Scientist: The target is the ribonuclease P protein component from Mangrovibacterium: MGEFCLSKSDRLHSKKLIGELFEQGESFFVFPLKVVFLKASFDDGKAVKAAFSVSKRNFKRAVKRNYLKRLMREAYRLNRPALSSFLDERGEQLSVMFIYAAKELRDYQTVEKGMLKALDKLKLMLGDPE

The starting nanobody, numbered sequentially, is: EVQLVESGGGLVQTGGSLRLSCTASGSILNLRWVGWYRQVPGTQYELVAGITSRGRIAYEDSVKGRFTISRDNAKNTLYLQMNSLKPEDTGMYYCAGDQAFDLDVSWGQGTQVTVSS

Co-folded model of the target and the binder:
Amino acid sequence: MGEFCLSKSDRLHSKKLIGELFEQGESFFVFPLKVVFLKASFDDGKAVKAAFSVSKRNFKRAVKRNYLKRLMREAYRLNRPALSSFLDERGEQLSVMFIYAAKELRDYQTVEKGMLKALDKLKLMLGDPE
Amino acid sequence: EVQLVESGGGLVQTGGSLRLSCTASGSILNLRWVGWYRQVPGTQYELVAGITSRGRIAYEDSVKGRFTISRDNAKNTLYLQMNSLKPEDTGMYYCAGDQAFDLDVSWGQGTQVTVSS
């Protein structure tokens, strides 16, 4: 079960790093997720550190925002090994934030489908055939 | 909030071409990401093509080689050139993008593309 854990070290906590992510990062949107990402350097050898956020403009109640954050974390947790392996093979490290940016609540299946597509697009955006 | 307005949709025969335009109310360079999305009613939005502020481009697999995304910064306009159109390309096409430091995505109202056999 350790390979599917989302531990503290897999999470992006630093306000400084999150600020740099928003200032310098690139982004894309794959419904229902907005993804912001930036190559980084971590001292602990982790390939990816991830954060999760929900637009407060669209969801004023914390219960709904927390529900959506849980869906994103679970979808990421179950599907993150492919991204980690991709980055490890390239010797690269990544800060990433997943933002639920859709206007309506969506179920786990919708969030997971979006997460899978987002993880594939991350690899594409980071890919460097030349 | 940036406003995005799409145009160029219409009815076209299989094999035909259309060019979609999306004009931003402010500088399109302020959009960290801007792209084209399509939806058939009752389905989820599908990314068709998008471009980052740094010029990185992504295409949906089924449109690669047929569709070309481009950006005219002076006109604050995003384009989608659609060639070799198929009935499966039928749908409502939306322009959507995000600004730096914003958690939201801004959407246009959409333009209909209908591809007949």
């Amino acid at each position: 079960m350790g390979e599917f854990c989302l531990s503290k070290s897999d999470r992006l906590h630093s306000k400084k790093l999150i600020g740099e992510l928003f200032e310098q990062g690139e982004s894309f949107f794959v419904f229902p997720l907005k993804v912001v990402f930036l190559k980084a350097s971590f001292d602990d050898g982790k390939a990816v550190k991830a954060a999760f956020s929900v637009s407060k403009r669209n969801f004023k109640r914390a219960v709904k925002r927390n529900y959506l954050k849980r869906l994103m974390r679970e979808a990421y947790r179950l599907n993150r090994p492919a991204l980690s392996s991709f980055l490890d093979e390239r010797g690269e490290q990544l800060s990433v934030m997943f933002i639920y940016a859709a206007k309506e609540l969506r179920d786990y299946q919708t969030v997971e489908k979006g997460m899978l597509k987002a993880l594939d697009k991350l690899k594409l955006m980071l890919g460097d055939p030349e | 909030e940036v406003q995005l307005v799409e145009s160029g949709g219409g009815l076209v025969q299989t094999g035909g071409s259309l060019r979609l335009s999306c004009t931003a109310s402010g500088s399109i360079l302020n959009l960290r990401w801007v792209g084209w999305y399509r939806q058939v009613p009752g389905t989820q939005y599908e990314l068709v093509a998008g471009i980052t502020s740094r010029g990185r481009i992504a295409y949906e697999d089924s449109v690669k080689g047929r569709f070309t995304i481009s950006r005219d910064n002076a006109k604050n306009t995003l384009y989608l050139q659609m060639n070799s159109l198929k009935p499966e390309d039928t749908g409502m096409y939306y322009c959507a993008g995000d600004q730096a430091f914003d958690l939201d995505v801004s959407w246009g109202q959409g333009t209909q593309v209908t591809v007949s056999s």

All structures and changes in binding here come from computation, not measurement.

The first mutant combines Thr52→Met in the nanobody's CDR2 with Val105→Ile in CDR3. Thr52 grazes the target's Glu26, Ser27 and Met125, while Val105 rests on its Phe29. Is affinity likely to rise or fall?

Colleague: It is predicted to fall, so the starting design remains our reference. Ile105 keeps Phe29 and reaches the target's Lys34, but Met52 finds no lasting contact, and the nanobody's Gln44 and Arg54 lose hydrogen bonds. The long methionine may fit poorly, though either mutation could be responsible.

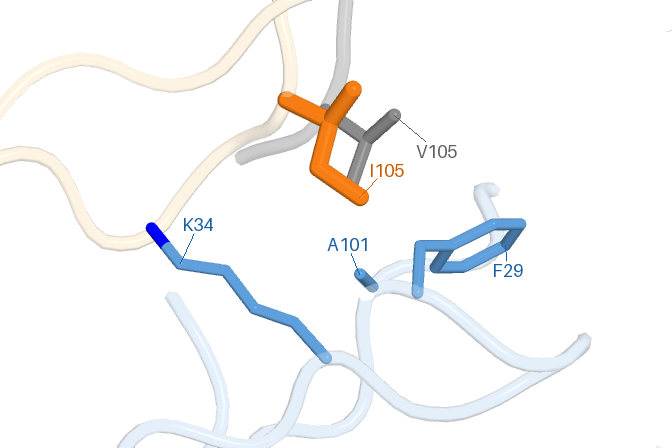
Val105→Ile near the target's Phe29, Lys34 and Ala101, with the old side chain gray, the new one orange and target residues blue. Each close-up shows one of several predicted models, with close polar atoms joined by dashes; the text counts only contacts that most of the models share.

Scientist: Asp104 in CDR3 forms a salt bridge with the target's Arg57 and hydrogen-bonds to its Ser55 and Asn58. Would Asp104→Thr outcompete the reference?

Colleague: No, it is expected to lose by a wide margin. Threonine only brushes those residues, and the nanobody's Asp102 also loses its salt bridge to Arg57. A neutral hydroxyl probably cannot replace a carboxylate that both accepts hydrogen bonds and offsets a positive charge.

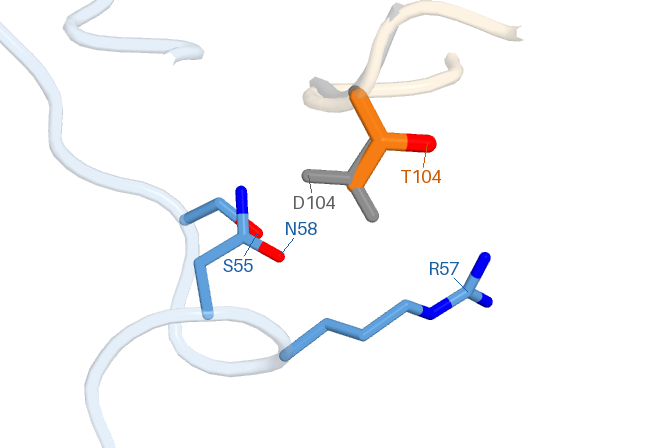
Asp104→Thr with the target's Ser55, Arg57 and Asn58.

Scientist: Arg32 in CDR1 hydrogen-bonds to the target's Phe22 backbone and lies against its Ser27. Arg54 in CDR2 bonds to the target's Gln24 backbone and lies against its Glu26. Is binding enhanced by Arg32→Met with Arg54→Tyr?

Colleague: No, predicted binding is greatly diminished, and the mutant has no reliable placement on the target. Arginine donates hydrogen bonds well to backbone carbonyls, so losing that ability may matter, but I cannot separate the two mutations.

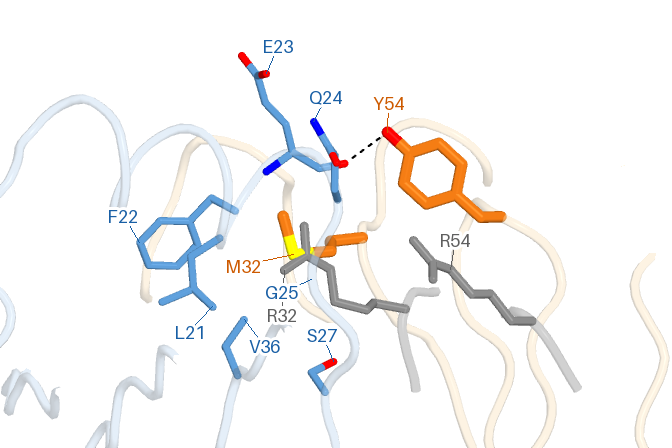
Arg32→Met and Arg54→Tyr with the target's Phe22, Gln24 and Ser27.

Scientist: Next to Arg32, the nanobody's Trp33 covers the target's Ser27, Phe28, Phe29 and Met125. Does Arg32→Ser with Trp33→Arg bind more tightly than the reference?

Colleague: No, modelled binding is much weaker, with no trustworthy arrangement of the complex. Serine is probably too short for Arg32's backbone bond, and arginine puts a charge on a largely hydrophobic patch. Either could be costly.

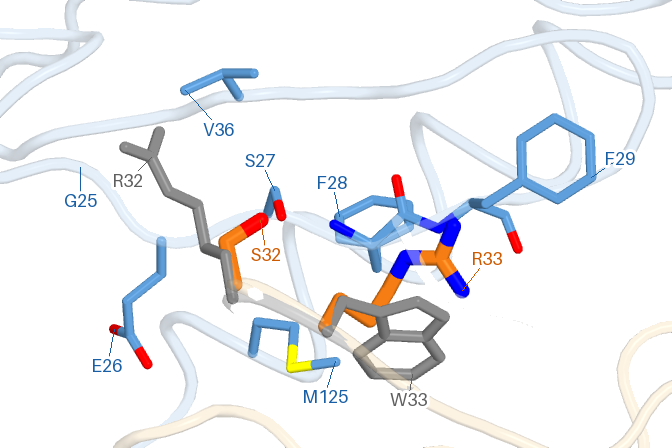
Trp33→Arg and Arg32→Ser, laid onto the reference's pose, with the target's Ser27, Phe28, Phe29 and Met125.

Scientist: Consider Arg32→Glu with Arg54→Tyr, again replacing the arginines that bond to the target's Phe22 and Gln24 backbones. Is affinity likely to be gained or lost?

Colleague: A large loss is likely, and the docking is too uncertain to read contacts from. Glutamate cannot donate a hydrogen bond to a carbonyl, and the target's Glu23 and Glu26 may repel it. The tyrosine could also contribute.

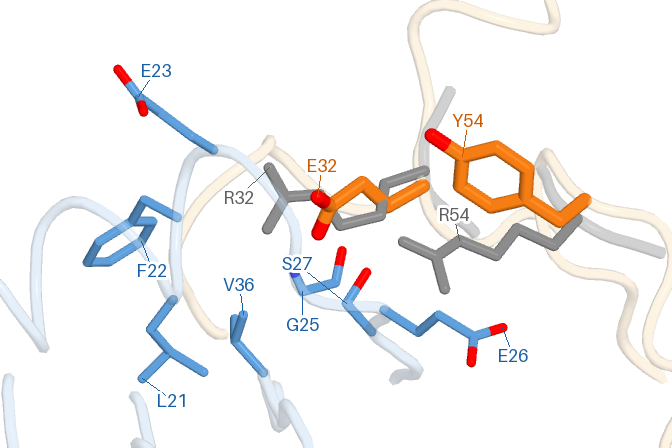
Arg32→Glu and Arg54→Tyr, overlaid on the reference's pose, with the target's Phe22, Glu23 and Glu26.

Scientist: In CDR3, Asp98 hydrogen-bonds to the target's Ser27 and pairs with its Lys34, while Val105 sits on its Phe29. Would Asp98→Glu with Val105→Asp outcompete the reference?

Colleague: No, it would plausibly fall far behind, and the prediction settles on no clear binding mode. Aspartate is a poor partner for an aromatic face, and the longer glutamate may disturb the geometry at Ser27. Neither effect is isolated.

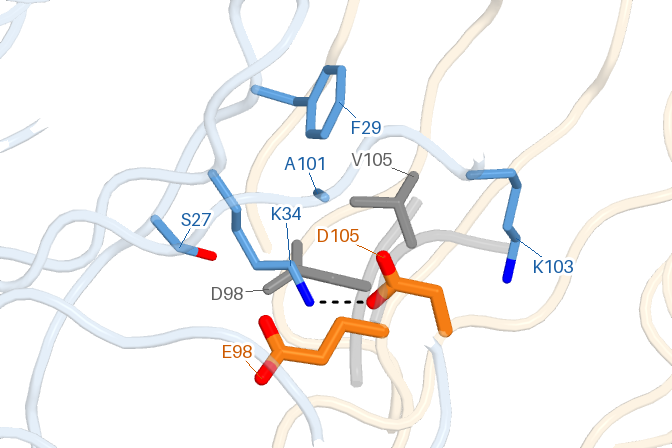
Asp98→Glu and Val105→Asp with the target's Ser27, Phe29 and Lys34.

Scientist: Back to the nanobody's Asp104, which engages the target's Ser55, Arg57 and Asn58. Does Asp104→Ser enhance binding?

Colleague: No, computed binding drops sharply, and the nanobody's position becomes uncertain. Serine lacks threonine's branch and still fares badly, which suggests the missing carboxylate is the problem in both mutants.

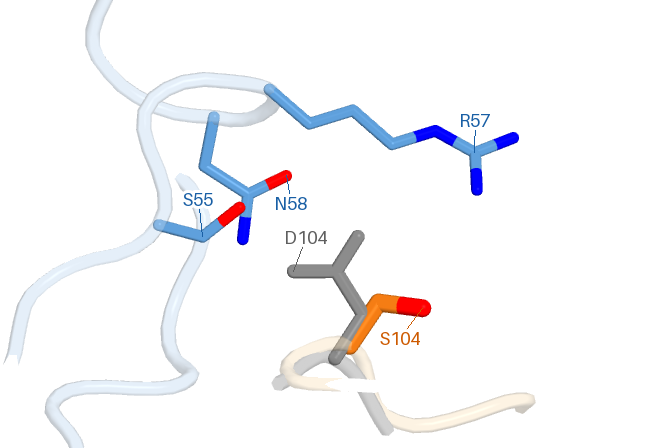
Asp104→Ser with the target's Ser55, Arg57 and Asn58.

Scientist: Now take Trp33→Leu with Thr52→His. The tryptophan spans the target's Ser27 through Phe29 and Met125, while the threonine skims that patch's edge. Is binding tighter?

Colleague: No, it is predicted to be far weaker, without a dependable pose. Leucine is hydrophobic but covers less surface than an indole ring, and histidine may crowd position 52. The loss could come from either.

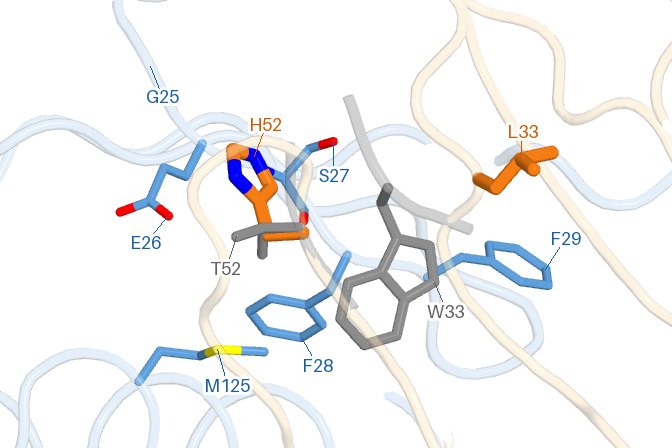
Trp33→Leu and Thr52→His, placed on the reference's pose, with the target's Glu26, Phe28, Phe29 and Met125.

Scientist: What about Arg32→Gln alone, at the residue touching the target's Phe22 backbone and Ser27? Should affinity rise or fall?

Colleague: It is expected to fall steeply. Gln32 makes only glancing contact with the target's Gly25, Glu26 and Ser27, and the nanobody's Arg56 and Leu103 lose some packing. In this setting, arginine's reach or charge seems to matter.

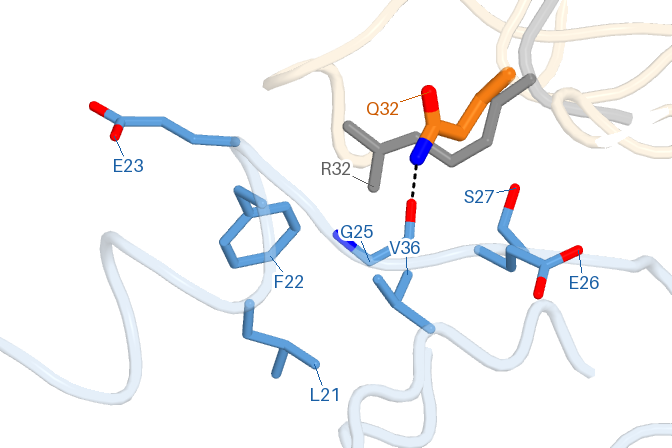
Arg32→Gln with the target's Phe22, Gly25, Glu26 and Ser27.

Scientist: Ala58 in CDR2 makes only faint contact with the target's Met125. Would Ala58→Leu outcompete the reference?

Colleague: Yes, by a wide predicted margin, and this mutant becomes the reference. Leu58 nestles against the target's Phe28 and the helical residues Lys121, Leu124 and Met125. It probably buries hydrophobic surface that alanine is too small to cover. The nanobody's Trp33 gives up contact with Met125, while its Arg56 gains a bond to the target's Asp128 backbone.

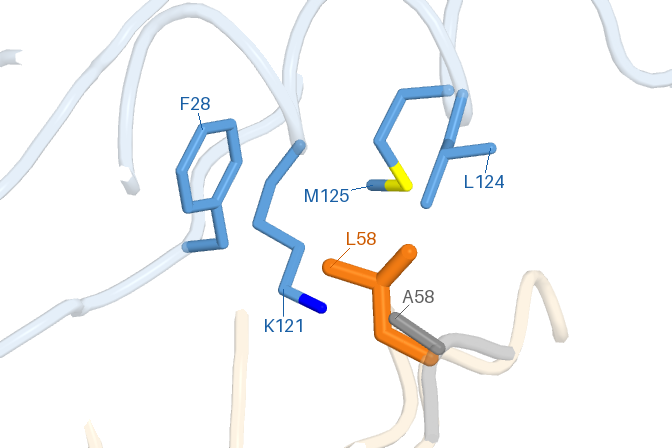
Ala58→Leu with the target's Phe28, Lys121, Leu124 and Met125.

Scientist: In this reference, Arg54 touches the target's Gln24 backbone and Glu26 and also forms a salt bridge with its Glu130. Val105 still rests on the target's Phe29. Is binding enhanced by Arg54→Asn with Val105→Glu?

Colleague: No, it is strongly diminished in the prediction, which cannot place the nanobody with any certainty. Asparagine gives up reach and charge, and glutamate again brings an acid to Phe29. Both are plausible causes.

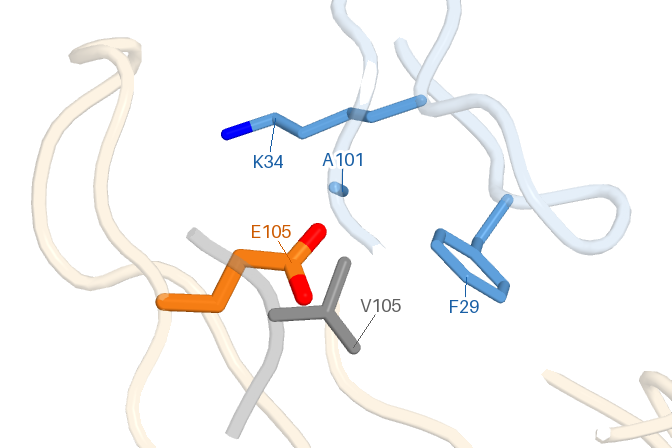
Val105→Glu with the target's Phe29, Lys34 and Ala101.

Scientist: Arg32 bonds to the target's Phe22 backbone and contacts its Glu26 and Ser27, while Leu58 occupies the patch around its Phe28. Does Arg32→Tyr with Leu58→Phe bind more tightly?

Colleague: No, expected binding is much weaker, and no convincing complex emerges. Phenylalanine might be too bulky, but replacing Arg32 can be very costly by itself, so this says little about position 58.

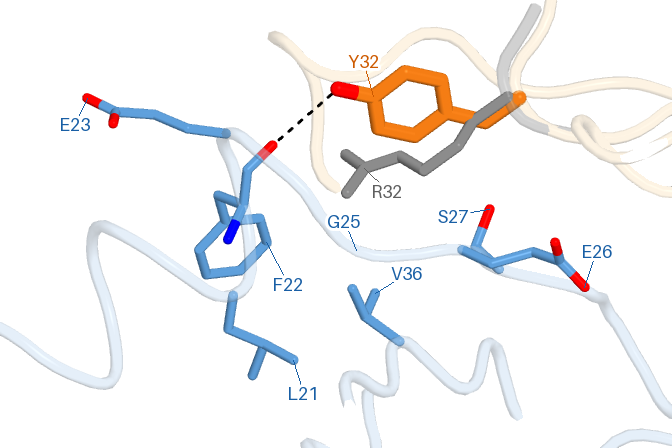
Arg32→Tyr with the target's Phe22, Glu23, Glu26 and Ser27.

Scientist: Tyr59 in CDR2 now just brushes the target's Lys121, and Leu103 in CDR3 sits against its Phe22, Ser55 and Ile99. Would Tyr59→Phe with Leu103→Phe gain or lose affinity?

Colleague: Likely neither; predicted affinity holds, and the reference stays. Phe59 hydrogen-bonds to Lys121 through its own backbone, which needs no hydroxyl. Phe103 keeps leucine's partners and adds the target's Ser53. The pair seems tolerated, but the added contacts bring no clear benefit.

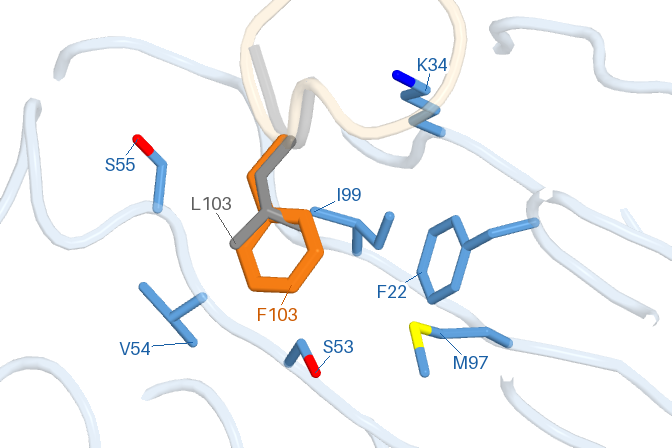
Leu103→Phe with the target's Phe22, Ser53, Ser55 and Ile99.

Scientist: Thr52 now hydrogen-bonds to the target's Glu26, and Ala100 in CDR3 has no persistent partner. Would Thr52→Ser with Ala100→Arg outcompete the reference?

Colleague: Yes, plausibly it would, and both mutations are carried forward. Ser52 keeps the Glu26 bond, while Arg100 lies along the target's Phe22 and Glu23 and bonds to the Glu23 backbone. Carbonyls at a helix end suit arginine, which may explain the gain, though serine could contribute. Meanwhile, the nanobody's Arg56 loses its links to the target's Asp128 and Glu130, and its Arg32 leaves the Phe22 backbone and approaches the target's positively charged Lys34.

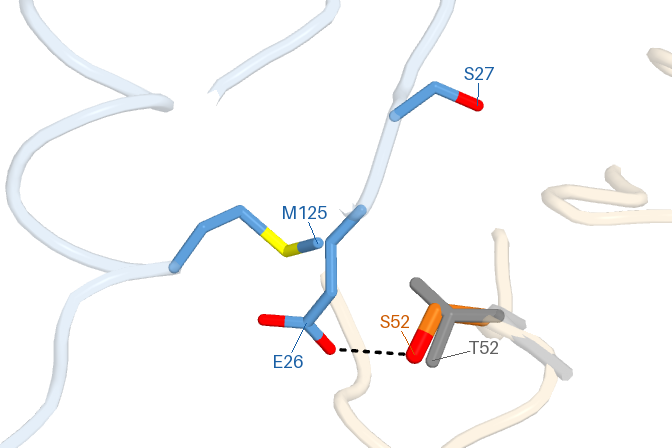
Thr52→Ser with the target's Glu26, Ser27 and Met125.

Scientist: So Arg32 now lies by the target's Ser27, Val36 and Lys34, while Asp98 still bonds to Ser27 and pairs with Lys34. Is binding enhanced by Arg32→Gln with Asp98→Tyr?

Colleague: Yes, predicted binding is enhanced, and both mutations are kept. Gln32 bonds to the target's Gly25 backbone. Tyr98 gives up the salt bridge but lies against the target's Ser27, Phe29 and Lys34, hydrogen-bonding to Ser27 and the Phe28 backbone. The nanobody's Arg100 takes over the Phe22 backbone bond, and its Glu1 replaces Asp102 in pairing with the target's Arg57.

Glutamine may be acceptable now because Arg100 does Arg32's former job and a repulsion with Lys34 disappears. Still, the tyrosine could account for the gain.

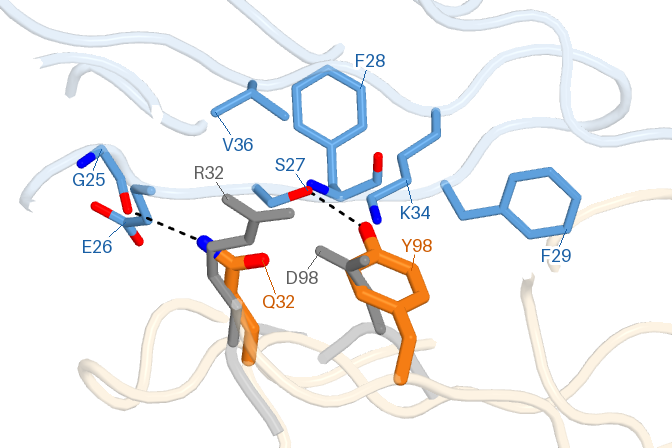
Arg32→Gln and Asp98→Tyr with the target's Gly25, Ser27, Phe28, Phe29 and Lys34.

Scientist: Which design comes out best overall?

Colleague: The one carrying Arg32→Gln, Thr52→Ser, Ala58→Leu, Asp98→Tyr and Ala100→Arg. It is predicted, with a confident interface, to bind far better than the starting nanobody. Its sequence is: EVQLVESGGGLVQTGGSLRLSCTASGSILNLQWVGWYRQVPGTQYELVAGISSRGRILYEDSVKGRFTISRDNAKNTLYLQMNSLKPEDTGMYYCAGYQRFDLDVSWGQGTQVTVSS

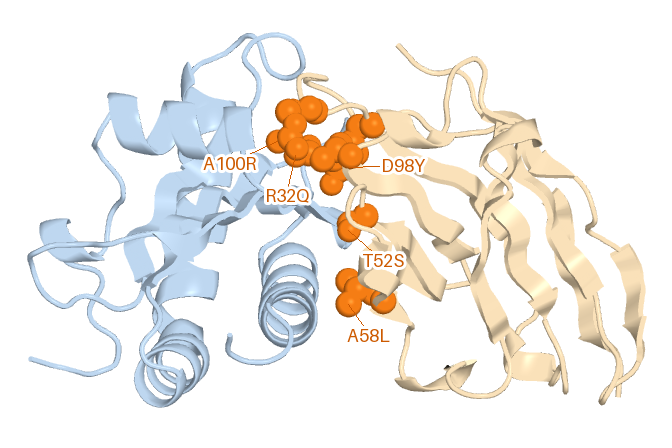
The whole final complex, with the target pale blue, the nanobody pale orange and side chains that differ from the start as orange spheres.

Scientist: What does this target want from a binder?

Colleague: The predictions favor aromatic and hydrophobic cover for the target's strand around Phe28 and Phe29, supplied by the nanobody's Trp33, Tyr37, Tyr98, Val105 and Trp107. Leucine at nanobody position 58 extends that cover to the neighboring helix, the clearest gain from a single mutation.

Around this core, they favor hydrogen-bond donors for the target's backbone from Phe22 to Gly25, here Arg100, Arg54 and Gln32. A small hydroxyl side chain at nanobody position 52 suits the target's Glu26, and a carboxylate at 104 suits its Arg57 and Asn58.

They argue against neutralizing Asp104, or removing Arg32 with nothing else to bond to that backbone. More tentatively, since these mutations come in pairs, avoid replacing Trp33 or Arg54, enlarging position 52, or putting an acid at 105.